Side-chain replacements in a nanobody directed at a DsrH/TusB family protein

The site on this DsrH/TusB family sulfur metabolism protein, from an unclassified Psychrosphaera, poses a mixed chemical problem. Its helices place acidic side chains among hydrophobic ones, while neighbouring strands and loops add aliphatic, aromatic and hydroxyl groups. A binder must cover the nonpolar surface without leaving polar groups buried and unpaired.

Target sequence: MTTTNSLHILFTSDQWNNVKQLLSSGDKVVFTQDAVYRLPTIKPIDNISFFARELDCSARHIRENEHFEMINDLQWVEFCESANNILSW

Starting nanobody: QVQLVESGGGLVQAGGSLRLSCGASGTNISDYTVGWYRQASGKQRELVASILPGGRTVYADSVKGRFTISRDNAKNTVYLQMNSLKPEDTAVYYCKAFRIGRGDYDSYWGQGTQVTVSS

Modelled complex:
Amino acid sequence: MTTTNSLHILFTSDQWNNVKQLLSSGDKVVFTQDAVYRLPTIKPIDNISFFARELDCSARHIRENEHFEMINDLQWVEFCESANNILSW
Amino acid sequence: QVQLVESGGGLVQAGGSLRLSCGASGTNISDYTVGWYRQASGKQRELVASILPGGRTVYADSVKGRFTISRDNAKNTVYLQMNSLKPEDTAVYYCKAFRIGRGDYDSYWGQGTQVTVSS
């Protein structure tokens, strides 16, 4: 049986409020490109996992914090492959 | 009508080499992440190698150093060079392409090509 919920991929910082309204328990959120600028102020949400592409964070000088995990290219490809449903913003 | 067609599979002795091709039609593959996946009989499909739009590559640990993925944008084709083949590499090999942009996601699978490595 599937254990993977939706994967939400954000490309800009201004979509976060819209994404929050659609999250279900177990969903994963990956911040990419300019969306990583949202991460310094991100607040945890129960049963939601936050990630960011390492390349995008490095390019924009976004420092790691305890509320999200940086992922590399291999992890990125694996996330996209394993998701039951992908929503891009 | 995007199509991905794998070719180059076959029977080879352990220690040998094969080169798989994934030819694409109906779209320009240069903007896609294109990967090779394999499924051995009775096992789950697993990622083997992938090449991202900027040319960055990733490999599963089990094939690192033996397999090389490459892309020829002029031929709209992705290759998997498989060296030092082992019986454990026996599987159906599939090509998959996906592209994720803002508000847009598409992906396509090929039909698969059998690779059999005899001991």
């Amino acid at each position: 049986m599937t254990t993977t919920n939706s994967l939400h991929i954000l490309f800009t910082s201004d979509q976060w409020n819209n994404v929050k309204q659609l999250l279900s328990s177990g969903d994963k959120v990956v911040f990419t490109q300019d969306a990583v600028y949202r991460l310094p102020t991100i607040k945890p949400i129960d049963n939601i996992s936050f990630f960011a592409r390492e390349l995008d964070c490095s390019a924009r000088h976004i420092r790691e914090n305890e509320h999200f995990e940086m992922i590399n290219d291999l992890q990125w490809v694996e996330f996209c492959e394993s998701a039951n449903n992908i929503l891009s913003w | 009508q995007v199509q991905l067609v794998e070719s180059g599979g076959g029977l080879v002795q352990a220690g040998g080499s094969l080169r798989l091709s994934c030819g694409a039609s109906g779209t320009n593959i240069s903007d896609y992440t294109v990967g090779w996946y394999r499924q051995a009989s009775g096992k789950q499909r697993e990622l083997v190698a992938s090449i991202l739009p900027g040319g960055r590559t990733v490999y599963a640990d089990s094939v690192k150093g033996r397999f090389t993925i490459s892309r020829d944008n002029a031929k709209n084709t992705v290759y998997l060079q498989m060296n030092s083949l082992k019986p454990e590499d026996t599987a159906v090999y599939y090509c998959k392409a996906f592209r994720i942009g803002r508000g847009d996601y598409d992906s396509y699978w090929g039909q698969g090509t059998q690779v059999t490595v005899s001991s």

All structures and effects on binding described here are computed rather than measured. Residues are numbered sequentially along each chain, not by an antibody scheme. Replacements are always in the binder, and each step is compared with the best design so far, called the reference.

1. The replacement p.Asp104Thr alters a CDR3 residue whose backbone hydrogen-bonds to target Ser88. It is predicted to stabilize the complex and enters the reference. Threonine keeps the same bond, so the gain may come from removing a charge or from a β-branched side chain favouring an extended backbone.

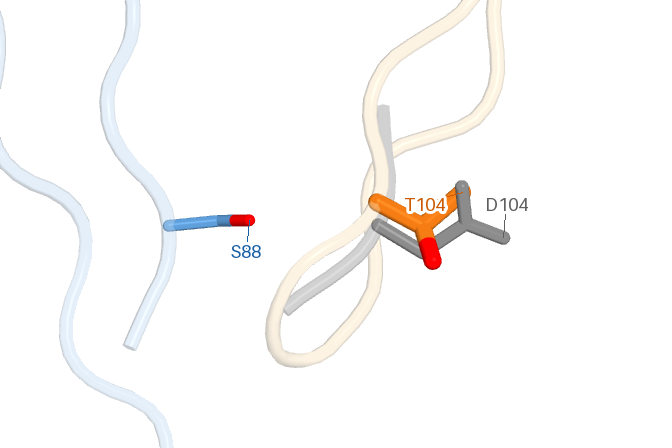
Binder p.Asp104Thr beside target Ser88, with the old side chain in gray, the new one in orange and target residues in blue. These views use one predicted model apiece and draw its polar contacts as dashes; the text goes by what most predictions agree on, which may be fewer bonds.

2. This step pairs p.Arg56Lys in CDR2 with p.Ile100Val in CDR3. Arg56 forms a salt bridge with target Asp73, touches Leu55 and lies near the like-charged Arg53; Ile100 contacts target Ile9, Phe11, Trp76 and Cys80. Computed binding goes down, and the pair is dropped. Lys56 keeps only the salt bridge, Val100 misses Cys80, and binder Arg102 loses a hydrogen bond to the backbone of target Trp89. Both new side chains are smaller and may cover less surface.

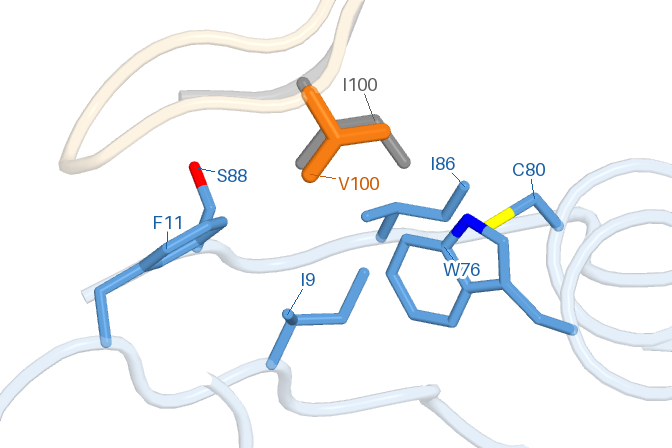
Binder p.Ile100Val among target Ile9, Phe11, Trp76, Cys80, Ile86 and Ser88.

3. In CDR2, p.Val58Phe enlarges a residue resting on target Asp73 and Leu74. The variant is a far poorer predicted binder and is discarded. It has no reliable modelled position on the target, plausibly because an aromatic ring cannot fit where valine lies against the helix.

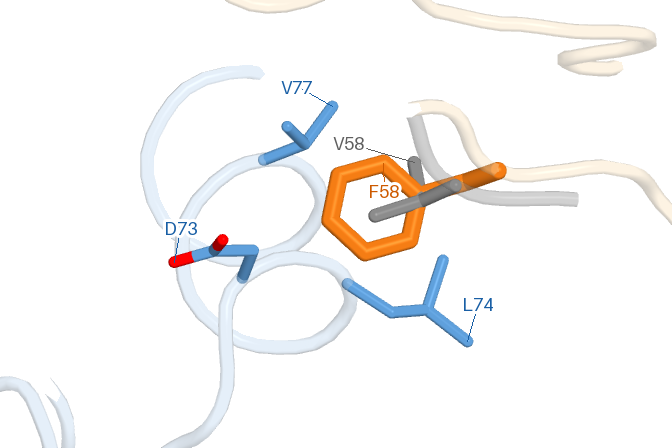
Binder p.Val58Phe with target Asp73, Leu74 and Val77.

4. Adjacent CDR3 residues change in p.Gly101Glu and p.Arg102Pro. The Gly101 backbone bonds to target Ser88, while Arg102 touches target Phe11, Thr12 and Trp89 and hydrogen-bonds to the Trp89 backbone. The pair outperforms in silico and is carried forward. Glu101 retains the Ser88 bond and Pro102 lies against Phe11 and Trp89, although binder Arg56 leaves target Leu55. Since contacts are lost overall, a stiffer loop is a possible explanation, to which either replacement could contribute.

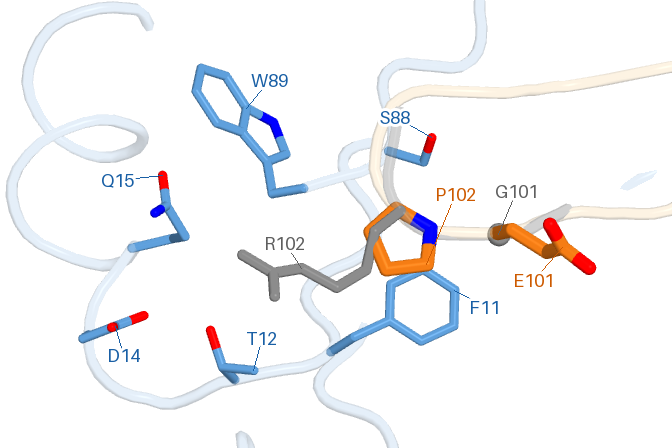
Binder p.Gly101Glu and p.Arg102Pro with target Phe11, Thr12, Asp14, Gln15, Ser88 and Trp89.

5. Next, p.Tyr59Met changes a CDR2 residue that grazes target Leu74, and p.Pro102Val changes the proline against target Phe11 and Trp89. Together they are predicted to destabilize the complex, so the reference stands. Met59 has no persistent contact, and Val102 touches both aromatic residues. The contacts explain little; loss of proline's backbone constraint is one possibility.

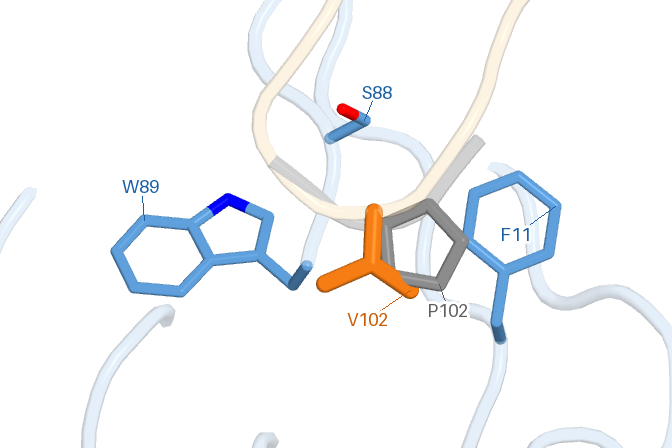
Binder p.Pro102Val near target Phe11, Ser88 and Trp89.

6. The CDR3 replacements p.Gly103Pro and p.Tyr105Trp affect a glycine that hydrogen-bonds to target Ser88, including backbone to backbone, and a tyrosine lying on target Ile86. Computed binding goes down sharply, and neither is kept. Trp105 still touches Ile86 and bonds to its backbone, and Pro102 now meets Ser88, but binder residues 101 and 103 both lose their Ser88 bonds. Proline lacks an amide hydrogen and may disrupt pairing with the strand, although the bulkier tryptophan could share the blame.

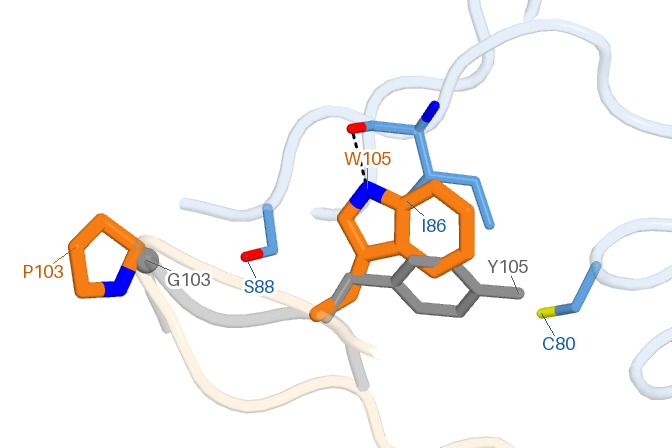
Binder p.Gly103Pro and p.Tyr105Trp with target Cys80, Ile86 and Ser88.

7. Here p.Val58Leu, at the contact with target Asp73 and Leu74, accompanies p.Thr104Ser, where the backbone bonds to target Ser88. The variant underperforms in silico by a wide margin and is set aside. Leu58 touches only Asp73, Ser104 hardly reaches Ser88, and binder Ser50 leaves target Val77. Binder Arg56 also moves away from target Arg53. Both replacements remove β-branching, which may loosen the fit at two separate places.

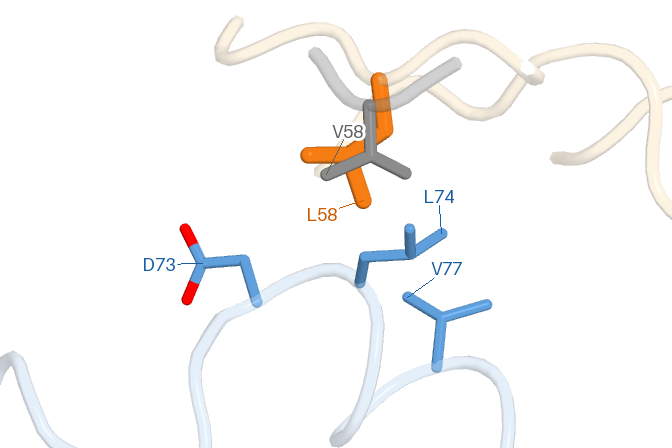
Binder p.Val58Leu against target Asp73, Leu74 and Val77.

8. The single replacement p.Phe98Tyr adds a hydroxyl to the CDR3 ring that covers target Cys80. This gives a poorer predicted binder, and the reference is unchanged. Tyr98 still contacts Cys80, and binder Tyr37 even gains a hydrogen bond to target Glu81. The contacts do not account for the loss, but the hydroxyl may be costly to bury.

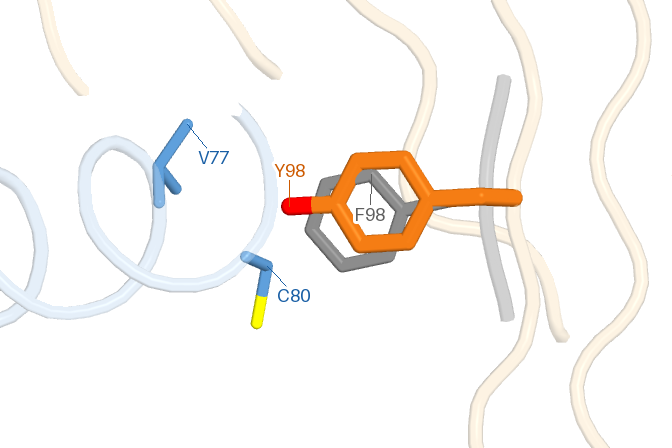
Binder p.Phe98Tyr near target Val77 and Cys80.

9. Three CDR3 replacements come together: p.Phe98Leu at target Cys80, p.Glu101Leu at the backbone bond to target Ser88, and p.Tyr105Val at target Ile86. Computed binding goes up, and all three join the reference. Each position keeps its contact, and binder Arg56 now rests against target Asp73, while binder Ile100 loses Cys80 and Thr104 loses its Ser88 bond. Compact aliphatic groups and one fewer charge may suit this largely nonpolar surface, though no single replacement can be credited.

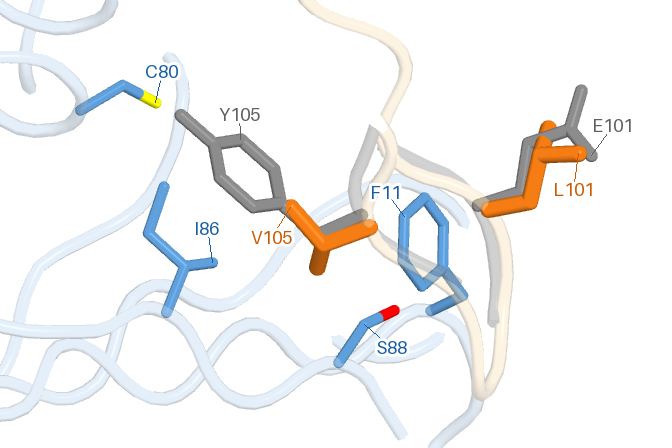
Binder p.Glu101Leu and p.Tyr105Val with target Phe11, Cys80, Ile86 and Ser88.

10. This step combines p.Tyr59His, p.Leu101Met and p.Val105Glu. The old residues respectively brush target Leu74, bond through the backbone to Ser88 and lie on Ile86. The combination is predicted to destabilize the complex greatly and is rejected. No dependable binding arrangement emerges. A carboxylate facing hydrophobic Ile86 is a likely liability, but its effect is not isolated.

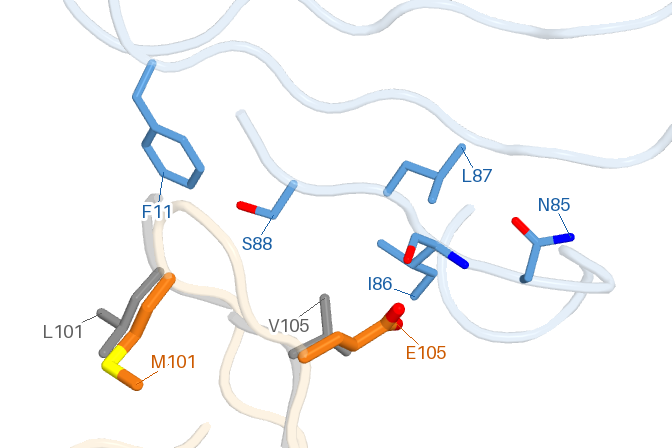
Binder p.Leu101Met and p.Val105Glu, with the designs superposed, near target Phe11, Asn85, Ile86, Leu87 and Ser88.

11. With p.Val58Ile, the side chain on target Asp73 and Leu74 grows by one carbon. The variant underperforms in silico, and valine stays. Ile58 keeps both contacts, but binder Leu47 and Ser50 lose target Val77, suggesting that the extra bulk props this face of the nanobody off the helix.

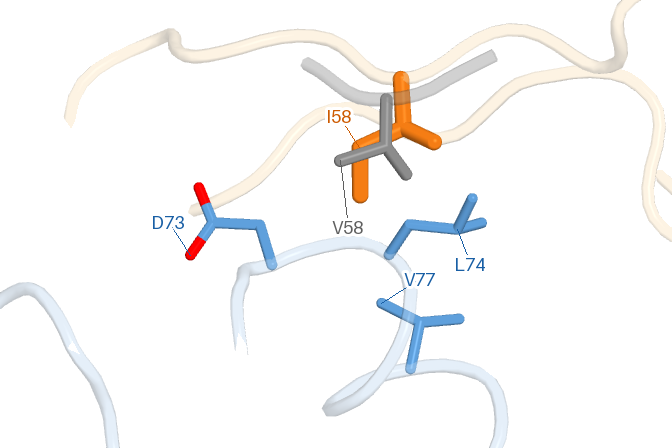
Binder p.Val58Ile beside target Asp73, Leu74 and Val77.

12. The replacements p.Val58Ser, p.Ile100Tyr and p.Val105Tyr alter three aliphatic contacts: Val58 with target Asp73 and Leu74, Ile100 with Ile9, Phe11, Trp76 and Ile86, and Val105 with Ile86. The result is a much poorer predicted binder, which is not retained. Its placement on the target is uncertain. Earlier references accommodate Tyr105, so polarity at 58 or bulk at 100 seems the likelier cause.

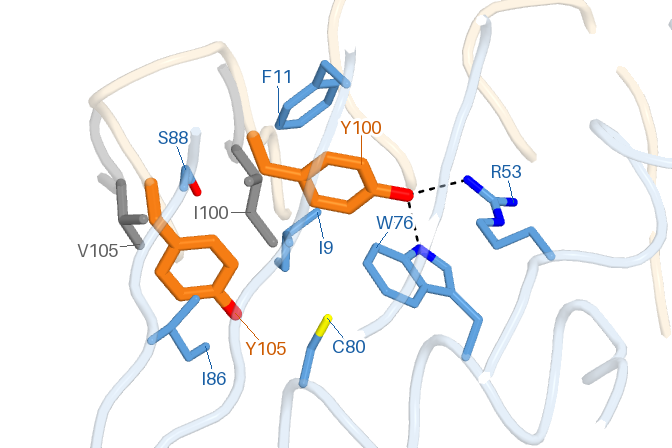
Binder p.Ile100Tyr and p.Val105Tyr with target Ile9, Phe11, Arg53, Trp76, Cys80, Ile86 and Ser88.

13. The replacement p.Val58Ala trims the side chain facing target Asp73 and Leu74. Computed binding falls steeply, leaving the reference in place. Ala58 still touches both residues, but binder Arg56 no longer lies against Asp73. Alanine probably underfills a space that phenylalanine and isoleucine overfill.

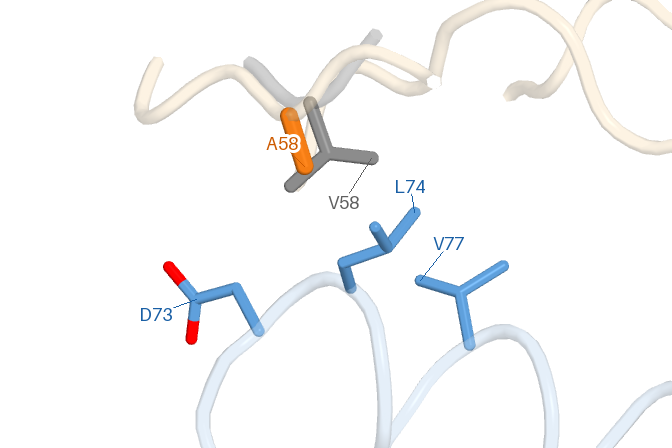
Binder p.Val58Ala with target Asp73, Leu74 and Val77.

14. In this step p.Thr33Asp changes a CDR1 residue at the fringe of target Val77, p.Val58Ile revisits the contact with Asp73 and Leu74, and p.Gly103Met adds a side chain where the backbone pairs with Ser88. The set is predicted to destabilize the complex and is dropped. Asp33 hydrogen-bonds to target Trp76, Ile58 additionally reaches Val77, and Met103 touches Trp89 while keeping the Ser88 bonds. Binder Ser50 again loses Val77, as in step 11, so the new contacts may simply fail to offset the cost of Ile58.

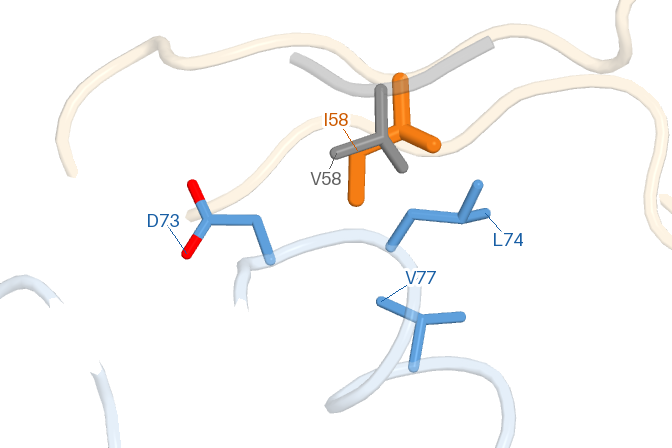
Binder p.Val58Ile near target Asp73, Leu74 and Val77.

15. The pair p.Leu52Gln and p.Ile100Pro replaces a CDR2 leucine on target Asp73 and the isoleucine among target Ile9, Phe11, Trp76 and Ile86. It underperforms severely in silico and is discarded. The binder cannot be placed with confidence. Proline may distort CDR3 and leave the hydrophobic cluster uncovered, while glutamine makes the helix contact more polar.

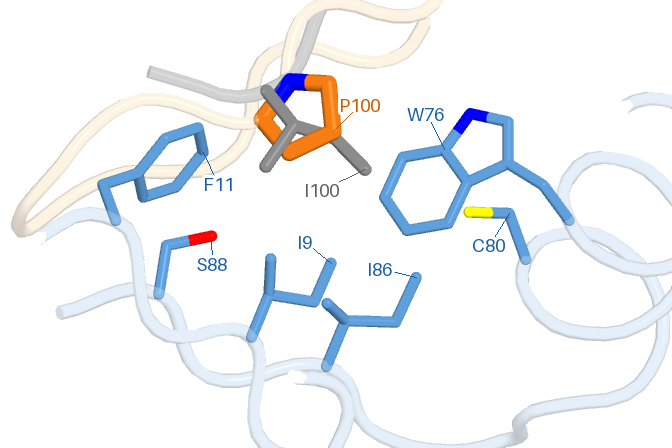
Binder p.Ile100Pro among target Ile9, Phe11, Trp76, Cys80, Ile86 and Ser88.

16. Here p.Leu52Gly, p.Ile100Phe and p.Pro102Gly act on the contacts with target Asp73, the cluster around Trp76, and Phe11, respectively. Computed binding goes down markedly, and none is adopted. The binder takes a different orientation, with Phe100 on Asp73 and Trp76 and neither glycine in lasting contact. Two lost side chains, added flexibility and a larger residue at 100 could each undermine the original fit.

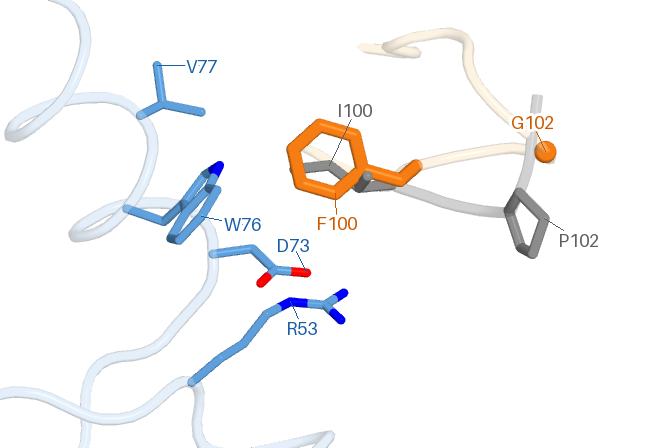
Binder p.Ile100Phe and p.Pro102Gly, with the designs superposed, near target Arg53, Asp73, Trp76 and Val77.

17. In CDR3, p.Lys96His replaces the salt-bridge partner of target Glu81, and p.Leu98Met replaces the leucine on target Cys80. Computed binding is essentially unchanged, so the reference is retained. His96 scarcely meets Glu81, but binder framework residue Arg45 takes over the salt bridge, which may compensate. Met98 touches Cys80 and Ile86, binder Ile100 regains Cys80, and binder Arg56 loses its close packing with target Asp73.

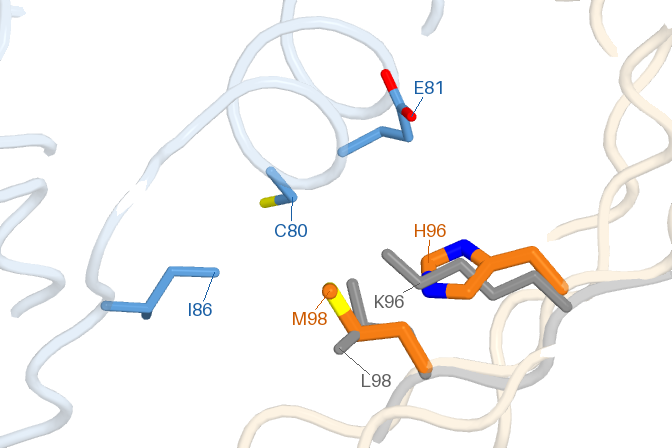
Binder p.Lys96His and p.Leu98Met with target Cys80, Glu81 and Ile86.

18. The replacement p.Ile100Leu moves a branch in the side chain contacting target Ile9, Phe11, Trp76 and Ile86. The variant performs about equally in silico and does not displace the reference. Leu100 keeps Ile9 and Trp76, binder Pro102 gains target Trp89, and Gly103 loses one of its bonds to target Ser88. Aliphatic volume may matter more here than exact branching.

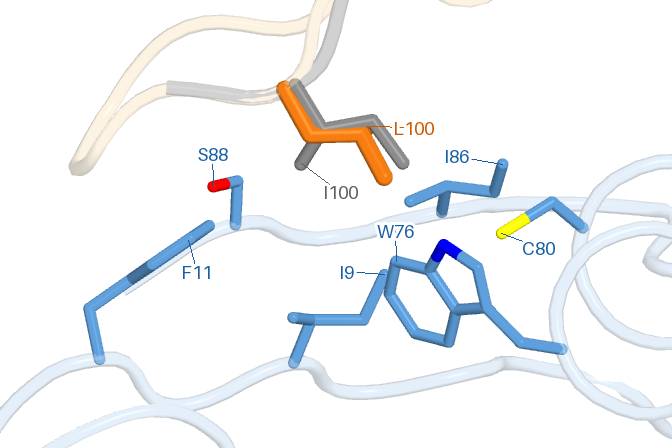
Binder p.Ile100Leu among target Ile9, Phe11, Trp76, Cys80, Ile86 and Ser88.

The best design overall is that of step 9, a far better predicted binder than the start, with a confidently modelled interface. It carries p.Phe98Leu, p.Gly101Leu, p.Arg102Pro, p.Asp104Thr and p.Tyr105Val, all in CDR3.

Final sequence: QVQLVESGGGLVQAGGSLRLSCGASGTNISDYTVGWYRQASGKQRELVASILPGGRTVYADSVKGRFTISRDNAKNTVYLQMNSLKPEDTAVYYCKALRILPGTVDSYWGQGTQVTVSS

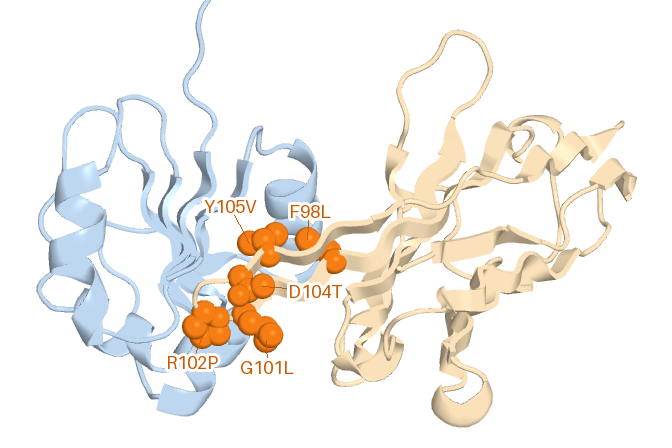
The whole final complex, with the target in pale blue, the binder in pale orange and side chains that differ from the start as orange spheres.

Against the target's helical face, the predictions favor valine specifically at binder position 58, on Asp73 and Leu74; both larger and smaller side chains fare worse. Binder Leu52 also rests on Asp73, while Leu47 and Ser50 cover target Val77. The favored designs place positive charges opposite the target's acids, with Arg56 at Asp73 and Lys96 at Glu81, although another basic residue may supply the latter bridge.

In CDR3, the predictions favor isoleucine or leucine at 100, against target Ile9 and Trp76, and a nonpolar residue at 98, over target Cys80. Binder positions 101 and 103 hold target Ser88 through their backbones, with uncharged threonine preferred to aspartate at 104. Leu101, Pro102 on target Phe11 and Val105 on target Ile86 belong to favorable combinations, though none is tested alone. The clearest things to avoid are a change of size at 58 and tyrosine at 98. With less certainty, since they occur only in combinations, the predictions also disfavor aromatic residues or proline at 100, proline at 103 and a negative charge at 105.